Biochemist: The target is a bacterial nucleotidyltransferase, with this sequence: MKDVLEYSLKKLKDACKKLEEGVKQAKDELDKDGVIQRFEFTFELLWKALKIYLEYQGIIVKTPRDSFIEAFRTNLISDEKIFLDMLEDRNNTAHIYDKVTSEKIFNRIKKTYTPEIIKIVDKLKTEIKIY

The starting minibinder has this one: DINRILSAEEIREFVRLFFDEDDEEFRTTLDLILEFDKSIGGRLTVEQFYTAILIILNGDSDEFFDEEELEIAERFREILRRHQ

The two are predicted to dock like this:
């Protein structure tokens, strides 16, 4: 269990680094679409890493929503609202047919989601080292 | 750690971390991973397991794989091609 969790965090950290790089470098619509795609993958890795960590602590969760709620209850995150907003945007990325919606999601990824994902990755690294 | 060899029991337990046991995708994924394990002599490592899982979750994207993971991915994709 612990070695799968450690590998999961390694991949999440790598994905988060690529997301951060994309956010910093994005200039045109193709770049921004690439960032949205990186966010989708990073989000998947994030909630799976949380699920694995929570199960390592004896807490079973089966959905992204429950993973964020339990992360809040166990003090991994201080505000689950941002992560529930990520879930809503992640669910909506399959339905992006217009530039305005794509731009709004990109801006939330850049300004809010990427920094918050970095914070929880750092928190998880600290928690795993303690145990 | 990434080089630790997983037992068949651990493979089942770890597939459950990524796929709900109640979903058909759990059984399909488990069967593919066990076939992958068998193809390499029952010596599936954590790295090989996780790389196979990422292919199932993310499809054709190699963007997130390093060179060692790309070699693993090619071997696992041979398994996937047999099931088309």
């Amino acid at each position: 269990m612990k070695d799968v969790l450690e590998y999961s965090l390694k991949k999440l950290k790598d994905a988060c680094k690529k997301l951060e790089e994309g956010v910093k470098q994005a200039k045109d619509e193709l770049d921004k679409d690439g960032v949205i795609q990186r966010f989708e993958f990073t989000f998947e890795l994030l909630w799976k890493a949380l699920k694995i960590y929570l199960e390592y602590q004896g807490i079973i969760v089966k959905t992204p929503r429950d993973s964020f709620i339990e992360a809040f209850r166990t003090n991994l995150i201080s505000d689950e609202k941002i992560f529930l907003d990520m879930l809503e945007d992640r669910n909506n990325t399959a339905h992006i047919y217009d530039k305005v919606t794509s731009e709004k999601i990109f801006n939330r990824i850049k300004k809010t989601y990427t920094p918050e994902i970095i914070k929880i990755v750092d928190k998880l690294k600290t928690e795993i080292k303690i145990y | 750690d990434i080089n630790r060899i997983l037992s068949a029991e651990e493979i089942r337990e770890f597939v459950r971390l990524f796929f709900d046991e109640d979903d058909e995708e759990f059984r399909t994924t488990l069967d593919l991973i066990l076939e992958f394990d068998k193809s390499i002599g029952g010596r599936l490592t954590v790295e090989q397991f996780y790389t196979a899982i990422l292919i199932i979750l993310n499809g054709d994207s190699d963007e997130f794989f390093d060179e060692e993971e790309l070699e693993i991915a090619e071997r696992f994709r041979e398994i996937l091609r047999r099931h088309q």

Structural biologist: The structures, and every verdict on whether a mutation strengthens, weakens or preserves binding, are computed rather than measured.

Biochemist: The first round makes D1N in the binder. What happens?

Structural biologist: It is predicted to be neutral. Binder Asp1, in the N-terminal loop, only grazes target Asp3 and Glu6, and Asn1 does the same. Removing a negative charge near these acids could ease repulsion, but the contact is probably too faint to matter. The starting design remains the parent, the best so far, on which the next mutation is made.

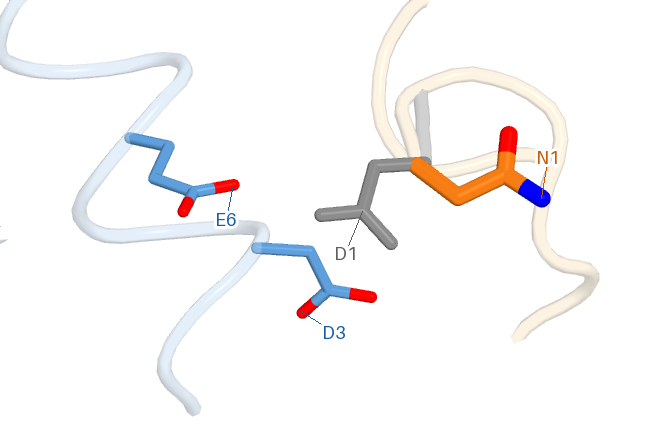
D1N beside target Asp3 and Glu6, with the old side chain in gray, the new one in orange and target residues in blue. Throughout, dashed lines are the polar contacts of just the one model drawn; the description keeps to bonds found in a majority of the models.

Biochemist: What about E69D, in the binder's fourth helix?

Structural biologist: That gives a poorer predicted binder, so the parent stays. Binder Glu69 hydrogen-bonds to target Tyr7 and forms a salt bridge with target Lys11. Aspartate has the same charge but is a methylene shorter, and it hardly reaches either partner. Binder Val46 also loses contact with target Asp3. The charge seems useful only with enough length to deliver it.

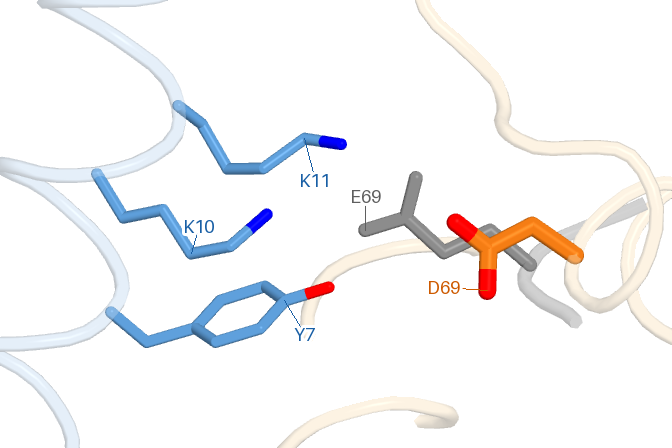
E69D with target Tyr7, Lys10 and Lys11.

Biochemist: How does F64Y fare, in the loop before that helix?

Structural biologist: It is predicted to be beneficial, and this design becomes the parent. Like the phenylalanine, binder Tyr64 lies against target Ala15, Lys18 and Phe41, while its backbone hydrogen-bonds to target Lys11. Elsewhere, binder Val46 slips away from target Tyr7. The added hydroxyl has no evident new partner, so the contacts don't explain the gain.

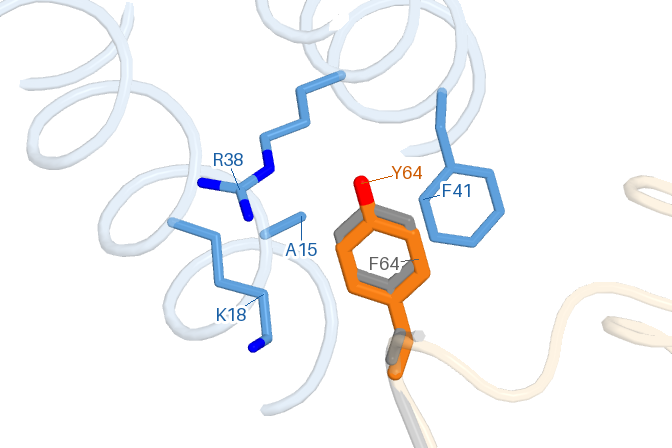
F64Y among target Ala15, Lys18, Arg38 and Phe41.

Biochemist: And V46I, in the third helix?

Structural biologist: The mutation is predicted to be tolerated, with no gain, and is not kept. Binder Val46 rests against target Asp3 and Val4, whereas isoleucine meets target Asp3 and Tyr7. Exchanging one hydrophobic neighbor for another may be an even trade.

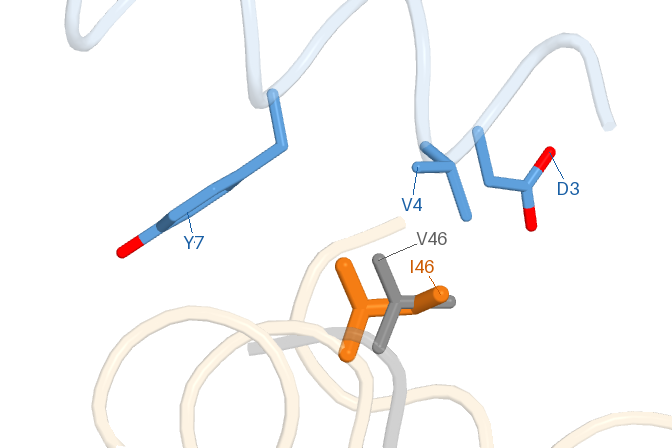
V46I with target Asp3, Val4 and Tyr7.

Biochemist: What does F14L do in the first helix?

Structural biologist: It is predicted to be neutral, leaving the parent as it is. Leucine covers target Met1 and Val4 as binder Phe14 does, which suggests that this nonpolar patch does not strictly need an aromatic ring.

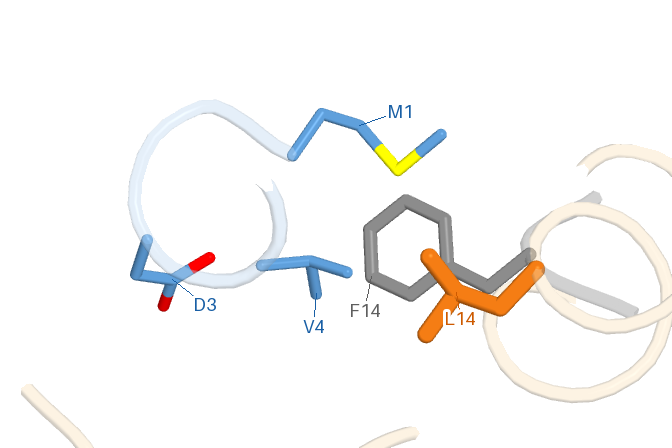
F14L near target Met1, Asp3 and Val4.

Biochemist: The next round pairs T51W with N58Y, both in the third helix. What comes of that?

Structural biologist: This design is expected to be a much weaker binder, and both mutations are dropped. Binder Thr51 only brushes target Tyr7, while tryptophan presses against it and adds a hydrogen bond. Binder Asn58 touches target Phe41, and tyrosine extends that contact to target Glu44.

Farther off, binder Leu17 gains a backbone hydrogen bond to target Lys51, and binder Asp20 a salt bridge to target Lys62. However, binder Tyr50 loses its hydrogen bond to target Ser8, and binder Glu63 leaves target Lys18. The bulky rings may shift how the helix sits, though neither can be blamed individually. New contacts need not mean a better fit.

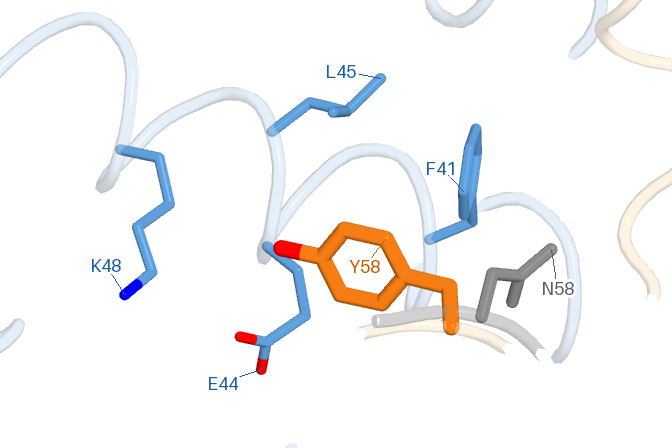
N58Y with target Phe41, Glu44, Leu45 and Lys48.

Biochemist: Staying in that helix, what about Y50L with L57A?

Structural biologist: Together they are predicted to be deleterious, so the parent stands. Binder Tyr50 spans target Val4, Tyr7, Ser8 and Lys11 and hydrogen-bonds to the serine, whereas leucine simply touches target Tyr7 and Ser8. Binder Leu57 skims target Glu44, and alanine makes no lasting contact. Target Phe41 exchanges binder Leu54 for binder Ser61, and binder Glu63 loses target Lys18. Either smaller side chain, or both, could be responsible.

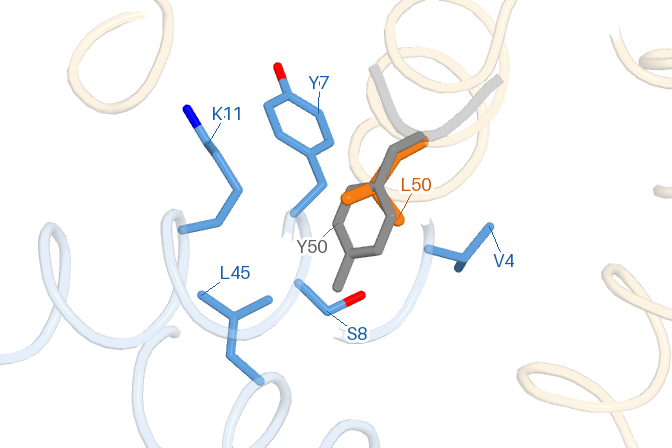
Y50L with target Val4, Tyr7, Ser8, Lys11 and Leu45.

Biochemist: And Y50F by itself?

Structural biologist: That is predicted to be tolerated, though it does not replace the parent. The ring still spans target Val4, Tyr7, Ser8 and Lys11, and only the hydrogen bond to the serine disappears. That bond therefore looks dispensable, perhaps because it barely repays the cost of taking the hydroxyl out of water.

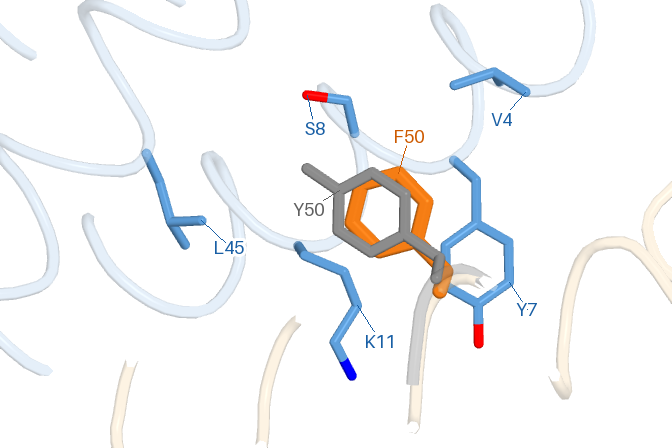
Y50F with target Val4, Tyr7, Ser8, Lys11 and Leu45.

Biochemist: What follows from D22Q, in the loop after the first helix?

Structural biologist: The prediction is neutral, and the parent is unchanged. Binder Asp22 has only a glancing contact with target Lys62, and glutamine has no stable contact at all. Opposite charges so loosely associated probably contribute little.

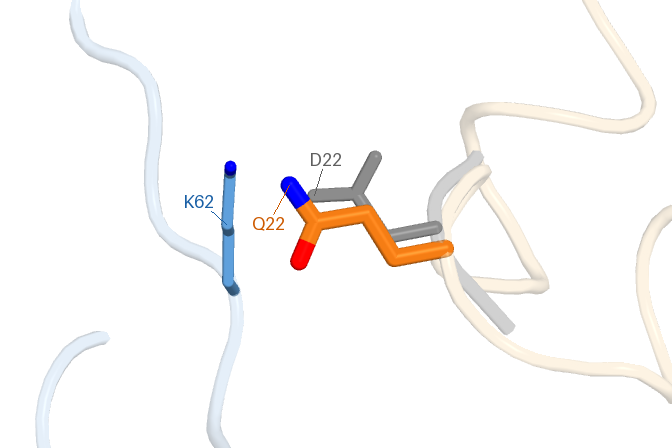
D22Q near target Lys62.

Biochemist: D1N comes up again, now on the parent carrying F64Y. How does it do?

Structural biologist: Once more it is predicted to be neutral and is left behind. Binder Asp1 grazes target Asp3, while asparagine grazes target Asp3 and Glu6. The terminus remains at the fringe of the interface.

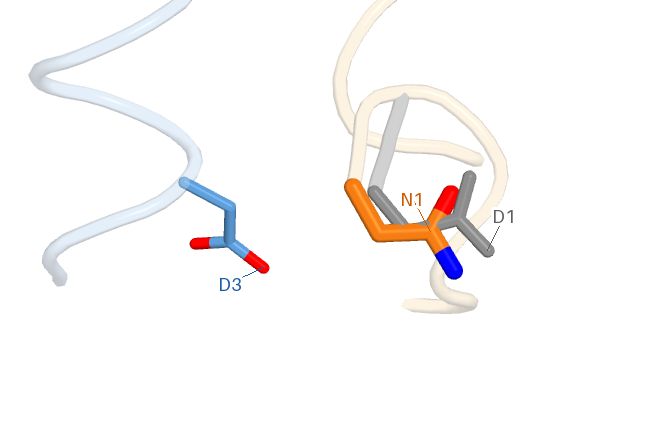
D1N beside target Asp3.

Biochemist: What about E47T in the third helix, together with E69F?

Structural biologist: The pair is predicted to be damaging and is discarded. Threonine leans on target Tyr7 just as binder Glu47 does. Phenylalanine, though, cannot reproduce binder Glu69's hydrogen bond to target Tyr7 or its salt bridge to target Lys11, and it scarcely meets the tyrosine. Binder Leu17 gains a backbone hydrogen bond to target Lys51, and binder Asp20 touches target Lys62, apparently without compensating. Given E69D, losing the polar links is the likelier cause, although this round does not isolate it.

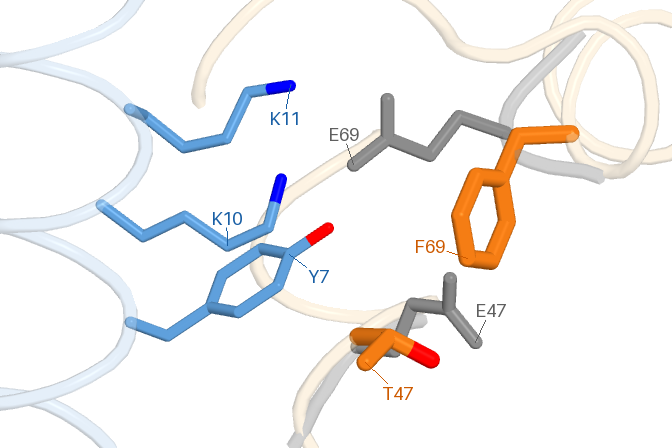
E69F and E47T with target Tyr7, Lys10 and Lys11.

Biochemist: And E25Q together with E47K?

Structural biologist: This is a better predicted binder, and both mutations pass into the new parent. Binder position 25, in the second helix, has no persistent target contact as either residue. Binder Lys47 lies against target Tyr7, as the glutamate did. Lysine can interact favorably with an aromatic ring, and both mutations make a very acidic binder less negative. Those are only possibilities, since the contacts are unchanged and neither mutation is tested alone.

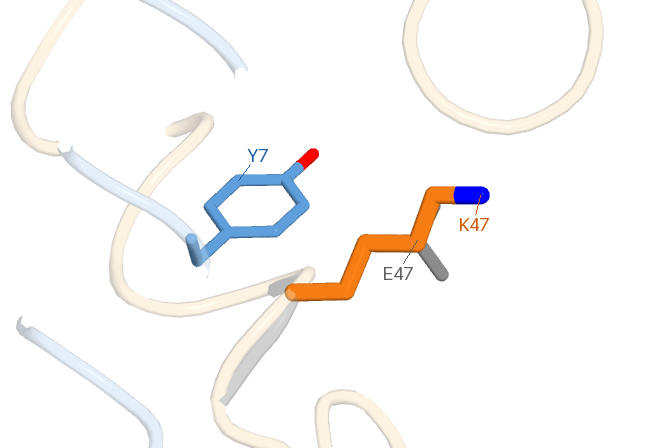
E47K beside target Tyr7.

Biochemist: Next is F14I with L54E, in the first and third helices. What is the result?

Structural biologist: A far poorer predicted binder, so neither is kept. Isoleucine retains binder Phe14's contacts with target Met1 and Val4. Binder Leu54 sits against target Lys11 and Phe41, but glutamate keeps only the phenylalanine and forms no salt bridge with the lysine.

Binder Ser61 picks up target Phe41, while binder Leu17 loses target Met1, binder Tyr50 loses target Val4, and binder Phe18 loses its backbone hydrogen bond to target Lys48. A carboxylate in a hydrophobic contact is a plausible culprit, but the β-branched isoleucine may contribute too.

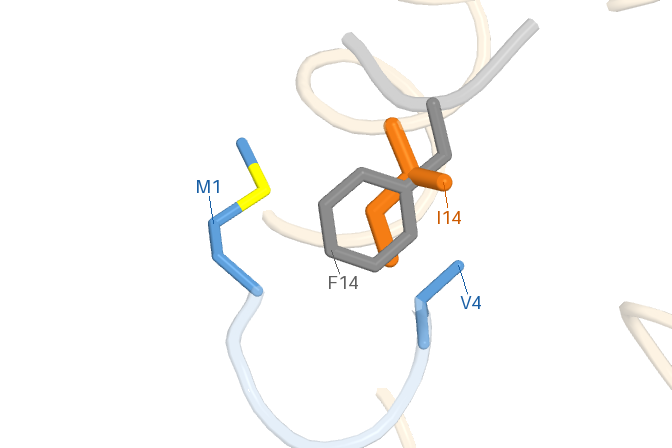
F14I with target Met1 and Val4.

Biochemist: How about Y50I alone?

Structural biologist: It is predicted to be advantageous and gives the next parent. Of binder Tyr50's contacts with target Val4, Tyr7, Ser8 and Lys11, isoleucine retains only Tyr7, and the hydrogen bond goes. Meanwhile binder Leu54 reaches target Leu45, and binder Leu17 gains a backbone hydrogen bond to target Lys51. A compact side chain may let the surrounding surface settle closer. Size alone therefore cannot explain the Y50L round, where leucine's shape, the accompanying L57A or the different parent could matter.

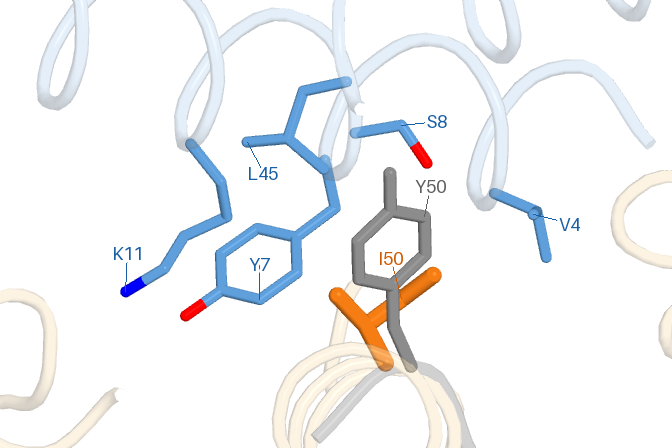
Y50I with target Val4, Tyr7, Ser8, Lys11 and Leu45.

Biochemist: What does the reversion Y64F do on this parent?

Structural biologist: A weaker binder is expected, so the tyrosine stays. Binder Phe64 keeps the backbone hydrogen bond to target Lys11 and the packing against target Ala15, Lys18 and Phe41, and even adds target Arg38. Neighboring binder Glu63 loses target Lys18, hinting at a shift in the loop. The preference agrees with the F64Y round, though the hydroxyl's role remains unclear.

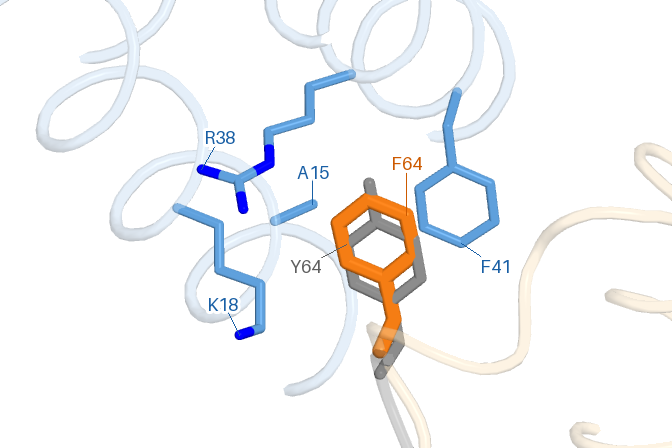
Y64F among target Ala15, Lys18, Arg38 and Phe41.

Biochemist: And F14Y combined with F76L?

Structural biologist: The combination is expected to be a stronger binder and becomes the parent. Binder Tyr14 still covers target Met1 and Val4, and now hydrogen-bonds to the methionine's backbone. Binder position 76, in the fourth helix, has no sustained target contact before or after. Binder Phe19 gains target Lys48 and binder Leu57 gains target Phe41, although binder Asp20 comes near the like charge of target Glu55. The new hydrogen bond is an appealing explanation, but F76L could act through the binder's own packing, so the credit belongs to the pair.

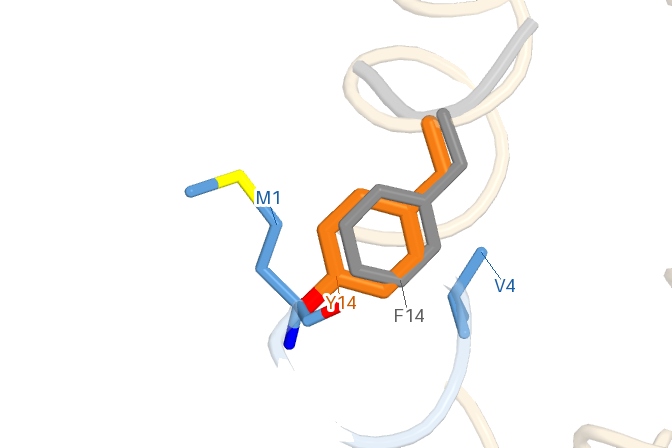
F14Y with target Met1 and Val4.

Biochemist: Which design is best overall?

Structural biologist: The one carrying F14Y, E25Q, E47K, Y50I, F64Y and F76L. It is a far better predicted binder than the start, and its interface is modelled with confidence.

Its sequence is: DINRILSAEEIREYVRLFFDEDDEQFRTTLDLILEFDKSIGGRLTVKQFITAILIILNGDSDEYFDEEELEIAERLREILRRHQ

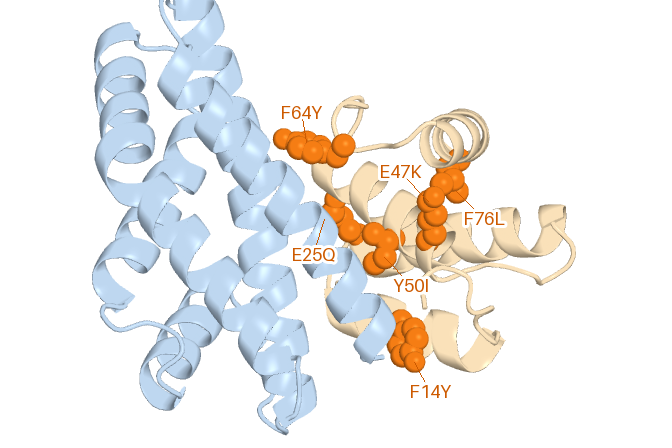
The whole final complex, with the target in pale blue, the binder in pale orange and side chains that differ from the start as orange spheres.

Biochemist: So what does this target want from a binder?

Structural biologist: The predictions favor hydrophobic packing along its helices, supported by well-placed polar links. Binder Tyr14, Leu17 and Phe18 together cover target Met1, Val4 and Ile52, with backbone hydrogen bonds from that binder helix to target Lys48 and Lys51. Binder Lys47 and Ile50 meet target Tyr7, and binder Leu54, Leu57 and Asn58 gather around target Phe41. Binder Arg4 and Glu63 form salt bridges with target Asp3 and Arg38, respectively, though neither is varied here.

The clearest preferences in the binder are isoleucine over tyrosine at 50, tyrosine over phenylalanine at 64, and a glutamate at 69, long enough to reach target Tyr7 and Lys11. Paired mutations also suggest tyrosine at 14, lysine at 47 and a nonpolar residue at 54, while removing the charge at 1 or 22 makes little difference. The predictions argue against shortening binder Glu69 and, with less certainty about the individual mutations, against a ring at 69, an acid at 54, or bulky aromatics at both 51 and 58.